Q: What is the target, and how does the starting design sit on it?

A: The target is an NAD-dependent epimerase/dehydratase family protein from an unclassified Streptomyces, possibly just one domain of it.

Target: MSTTRVMREGVSPVAAASVHYVTPGFLYGRPATTSMTGQWFAAAEAGHPVFYGDTEKRWSWVHVDDLAQAYVGILDNPAIVDGETFVIADEQRLRALDVPYAAVRAAGYTGEISLESAEAGGMMQMAADQDELVTSAKARRLLGLTPRRPSPTDAIDVHHRAWKAARPTG

Starting nanobody: QVQLVESGGGLVQAGGSLRLSCAASGSTFSTYIMGWYRQAPGKQRDFLAVILTSGRTGYADSVKGRFTISRDNAKNTAYLQMNSLKVEDTAVYYCAAALGLELNKIYWGQGTQVTVSS

All structures and outcomes here are computed, not measured. Numbering runs sequentially along each chain, without an antibody scheme.

The nanobody gathers around a methionine-rich target helix. Binder I33, Y37, F47 and V50 surround target M123, while A98, L103 and I106 in CDR3 meet target M124. Binder L52 covers target M126 and A127. Binder R56 and K64 form salt bridges with target D129 and E119, respectively.

Q: Does V50W/R56Y, in CDR2, raise, lower or preserve predicted binding?

A: Lowers it. V50 lay against target M123 and M126, and R56 touched M126 and paired with D129. The variant has no reliable placement. Tryptophan may crowd the helix and tyrosine cannot keep the salt bridge, but their effects can't be separated.

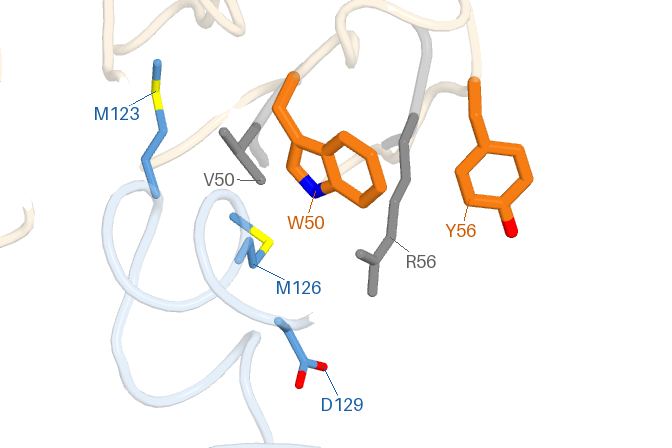
V50W/R56Y near target M123, M126 and D129, with old side chains gray, new ones orange and target residues blue. Dashes in these pictures mark polar contacts in a single prediction; the text counts only contacts that most of the models share.

Q: Is A96Y, at the base of CDR3, predicted to strengthen or weaken binding?

A: Predicted to weaken it greatly. The alanine only grazed target M123, and with tyrosine the model finds no convincing complex. A ring probably takes up space the methionine needs.

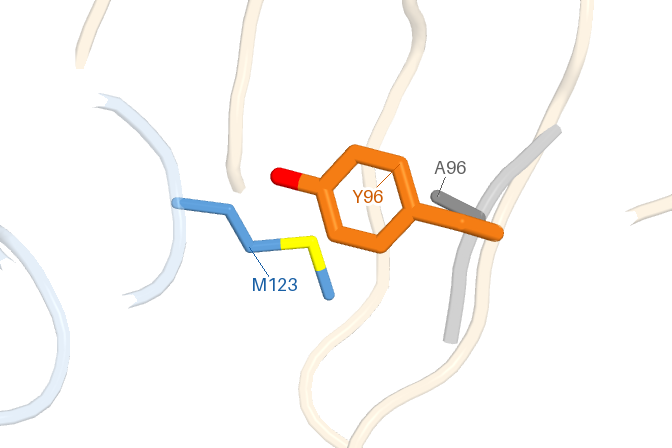
A96Y laid onto the earlier design's pose, with target M123.

Q: If G35A went into CDR1, would the modelled complex be more or less stable?

A: About equally stable. Glycine hardly reached target M123, whereas alanine rests against it. The binder shifts and its R56 lies closer against target D129. A methyl group seems to fit without adding anything, so glycine stays.

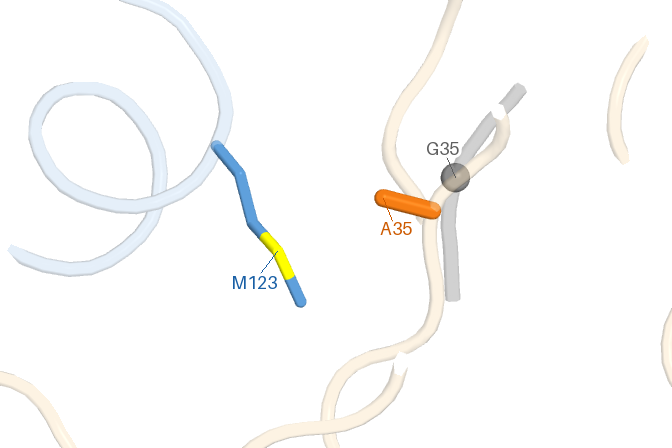
G35A beside target M123.

Q: Relative to the running best, would G58D in CDR2 be expected to raise or lower binding?

A: Lower it, most likely. Glycine brushed target E119 and M126, and aspartate puts a negative charge near that glutamate, which probably repels it. As the binder moves, its L101 and L103 reach target F26 and M36, respectively, but its F47 loses target G122.

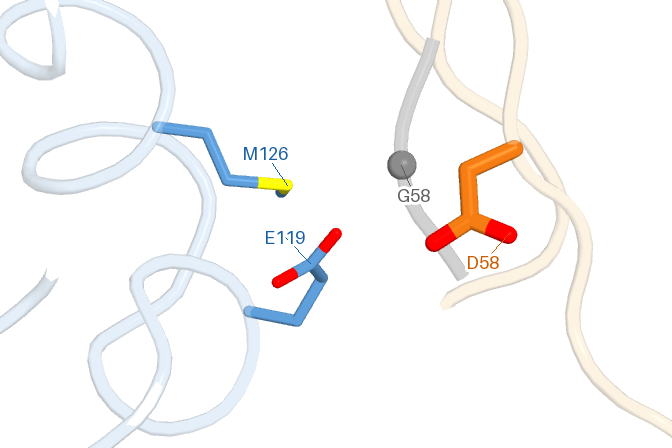
G58D with target E119 and M126.

Q: What does G35Q do to predicted binding?

A: Lowers it sharply. Glycine's faint contact with target M123 gives way to an uncertain docking. Since alanine was tolerated, glutamine is probably too long or too polar for this spot.

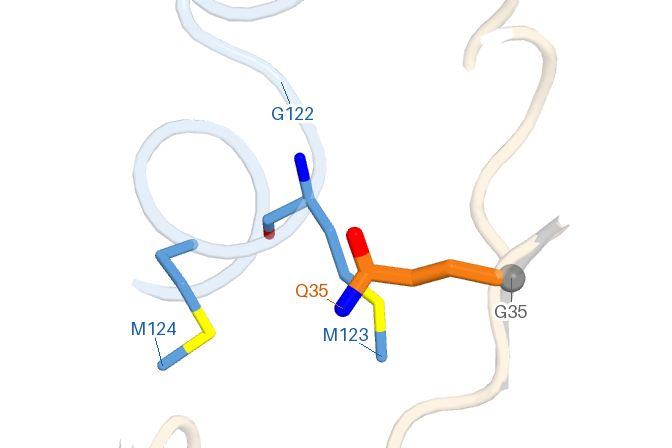
G35Q laid onto the earlier design's pose, with target G122, M123 and M124.

Q: Is V50L predicted to strengthen or weaken binding?

A: Predicted to weaken it greatly. Valine touched target M123 and M126, but leucine yields no dependable arrangement. Both are hydrophobic, so shape is the likelier issue, as leucine is longer and branches farther out.

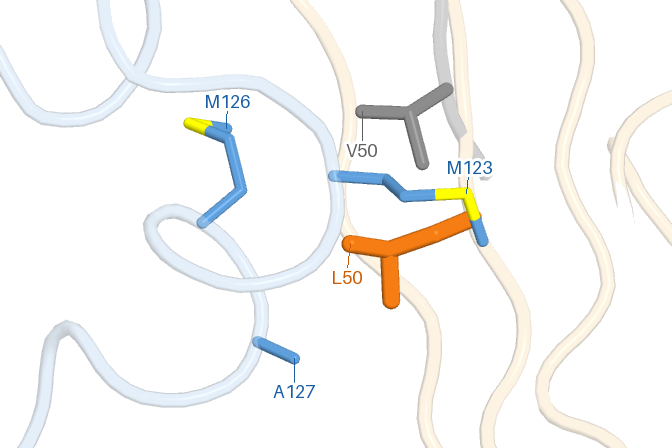
V50L with target M123, M126 and A127.

Q: With I106R in CDR3, would the modelled complex be more or less stable?

A: About equally stable. Isoleucine touched target M124, and arginine leans on M123 instead, presumably through its nonpolar stem. In the shifted complex, binder I33 meets target M124, binder F47 replaces V50 against target M126, and binder R56 hydrogen-bonds to target Q130. These trades may cancel, and the change is not kept.

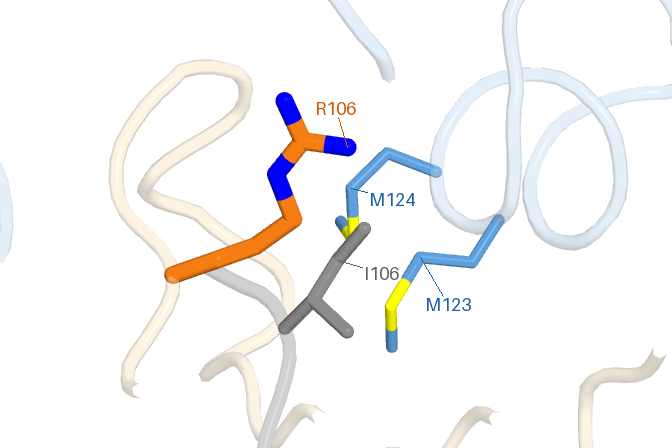
I106R with target M123 and M124.

Q: Would V50P be expected to raise or lower binding?

A: Lower it, most likely. Proline keeps valine's contact with target M126 but loses M123, and it may also disturb the binder's strand. The binder shifts so that its L101 meets target F26 and its L103 meets target M36, apparently without making up the loss.

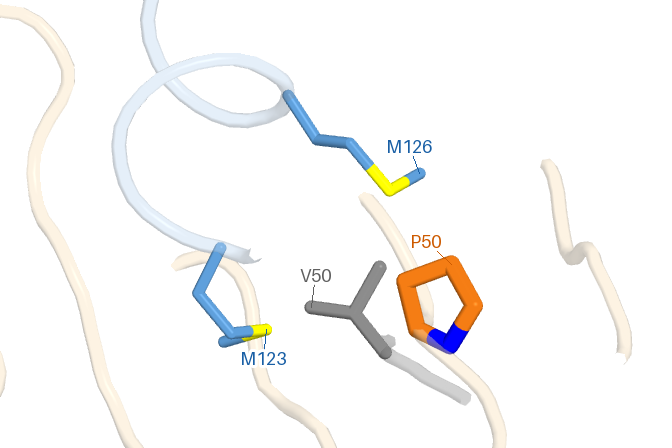
V50P with target M123 and M126.

Q: Does A96M raise, lower or preserve predicted binding?

A: Lowers it by a wide margin. Alanine sat at the edge of target M123, and with methionine the binder can't be placed with confidence. Even a flexible side chain seems too big here.

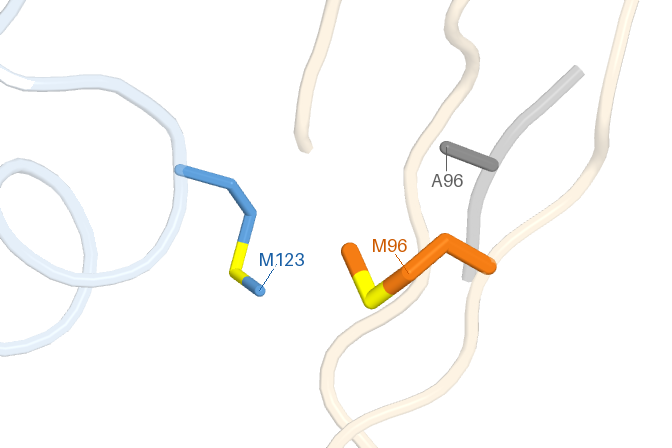
A96M near target M123.

Q: Is N104F, in CDR3, predicted to strengthen or weaken binding?

A: Predicted to strengthen it. Asparagine only skimmed target M124. The binder shifts, and phenylalanine lies across target T34, S35, M36 and Q39, beside the main site. Either that added surface or the repositioning could be responsible. This becomes the running best.

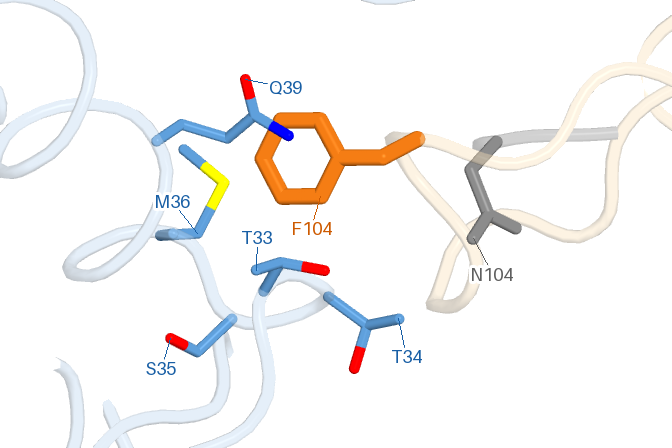
N104F with target T33, T34, S35, M36 and Q39.

Q: If A96L went into that design, would the modelled complex be more or less stable?

A: Far less stable. Alanine now sits snugly against target M123, and leucine leaves no trustworthy fit. As with tyrosine and methionine, crowding is the likely cause.

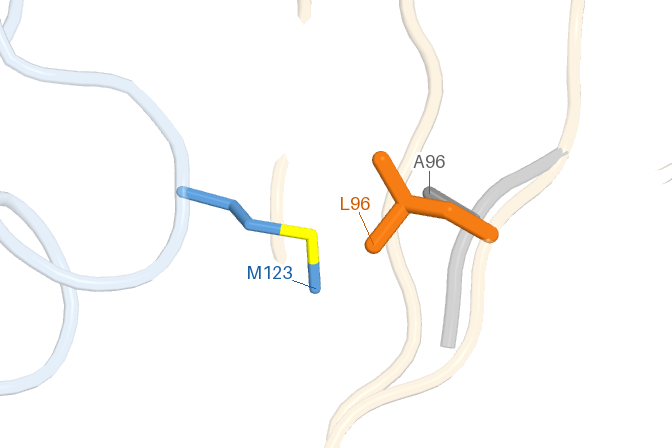
A96L laid onto the earlier design's pose, with target M123.

Q: Would L101N, in CDR3, be expected to raise or lower binding?

A: Neither; it would likely leave binding unchanged. In the running best, leucine touches target P24. Asparagine makes no lasting contact and the binder shifts, which suggests this outlying contact matters little. Leucine stays.

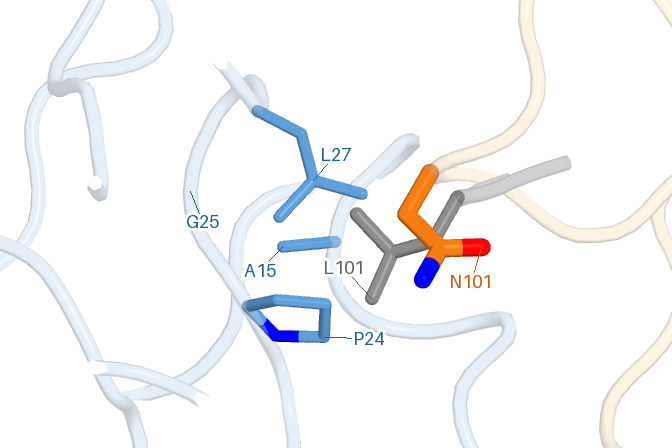
L101N with target A15, P24, G25 and L27.

Q: Does F104R raise, lower or preserve predicted binding?

A: Preserves it. The binder moves, and arginine keeps no consistent hold on the target, giving up the ring's contacts with target T34, S35, M36 and Q39. The contacts don't explain this tie, which cautions against crediting the earlier gain to the ring's packing alone. Phenylalanine is retained.

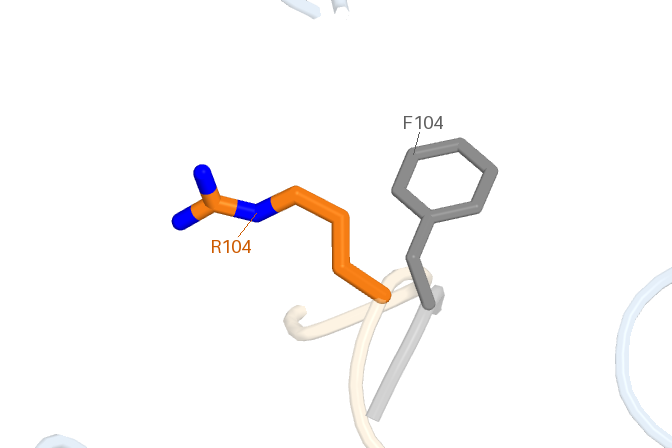
F104R with the old binder laid onto the new pose and no target residue near enough to draw.

Q: Is A98G/I106L, in CDR3, predicted to strengthen or weaken binding?

A: Predicted to strengthen it. Alanine pressed on target M124, while glycine only brushes M123 and M124. Isoleucine, which in the running best touched M123, becomes a leucine spanning both methionines. Glycine may make room for it, but neither change is seen alone. Both join the running best.

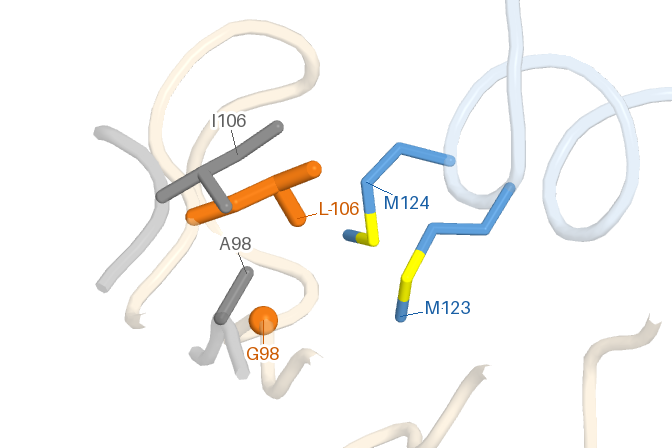
A98G/I106L with target M123 and M124.

Q: With L103F in CDR3, would the modelled complex be more or less stable?

A: More stable. Leucine already touched target F26, M36 and M124. Phenylalanine keeps those and extends to Q125 and A128, so the broader ring appears to fill this largely hydrophobic hollow better. The change is carried forward.

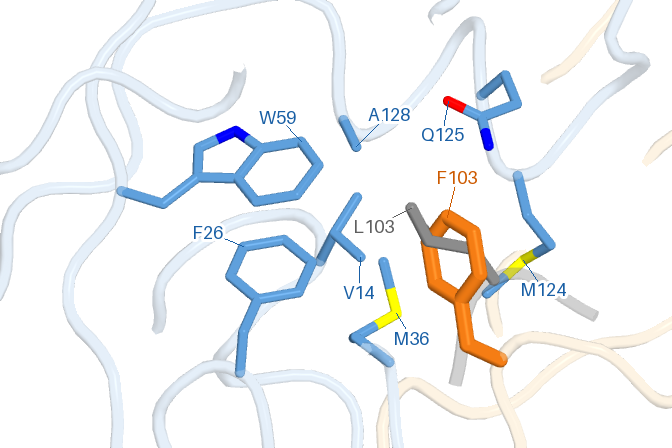
L103F with target F26, M36, M124, Q125 and A128.

Q: Would G35V be expected to raise or lower binding?

A: Lower it greatly, most likely. Glycine just skirts target M123, and with valine no clear binding arrangement emerges. Nonpolar valine fares as poorly as polar glutamine did, which points to size as the limit.

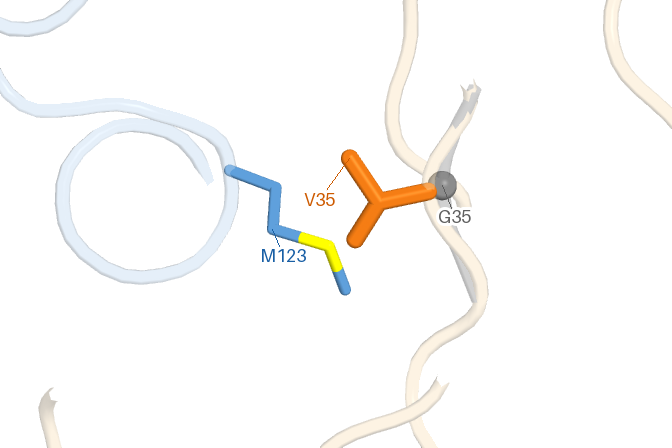
G35V laid onto the earlier design's pose, with target M123.

Q: Which design comes out best overall?

A: The one carrying A98G/L103F/N104F/I106L. It is predicted to bind far better than the start, though its modelled interface is only moderately certain.

Final nanobody: QVQLVESGGGLVQAGGSLRLSCAASGSTFSTYIMGWYRQAPGKQRDFLAVILTSGRTGYADSVKGRFTISRDNAKNTAYLQMNSLKVEDTAVYYCAAGLGLEFFKLYWGQGTQVTVSS

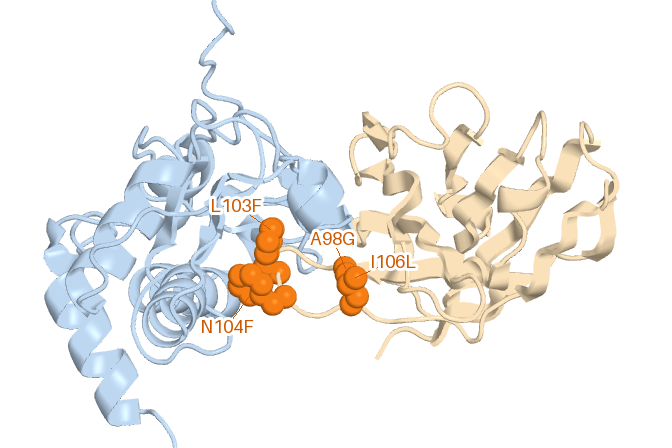
The whole final complex, target pale blue and binder pale orange, with side chains that differ from the start as orange spheres.

Q: What does this target want from a binder?

A: The predictions favor a close hydrophobic fit around target M123 and M124, supplied by binder I33, Y37, F47, V50 and L106, with L52 against target A127. They favor small residues next to M123: glycine or alanine at binder position 35, alanine at 96 and valine at 50. Glycine at 98 is favored together with leucine at 106.

Bulk is better placed at binder position 103, where phenylalanine reaches target F26, M36 and the helix. At 104, phenylalanine and arginine both do well, and 101 tolerates a polar side chain. Binder R56 provides hydrogen bonds to target Q130 and the A127 backbone, though its own worth is not isolated.

The predictions argue against larger side chains at binder positions 35, 50 and 96, proline at 50, and a negative charge at 58, next to target E119.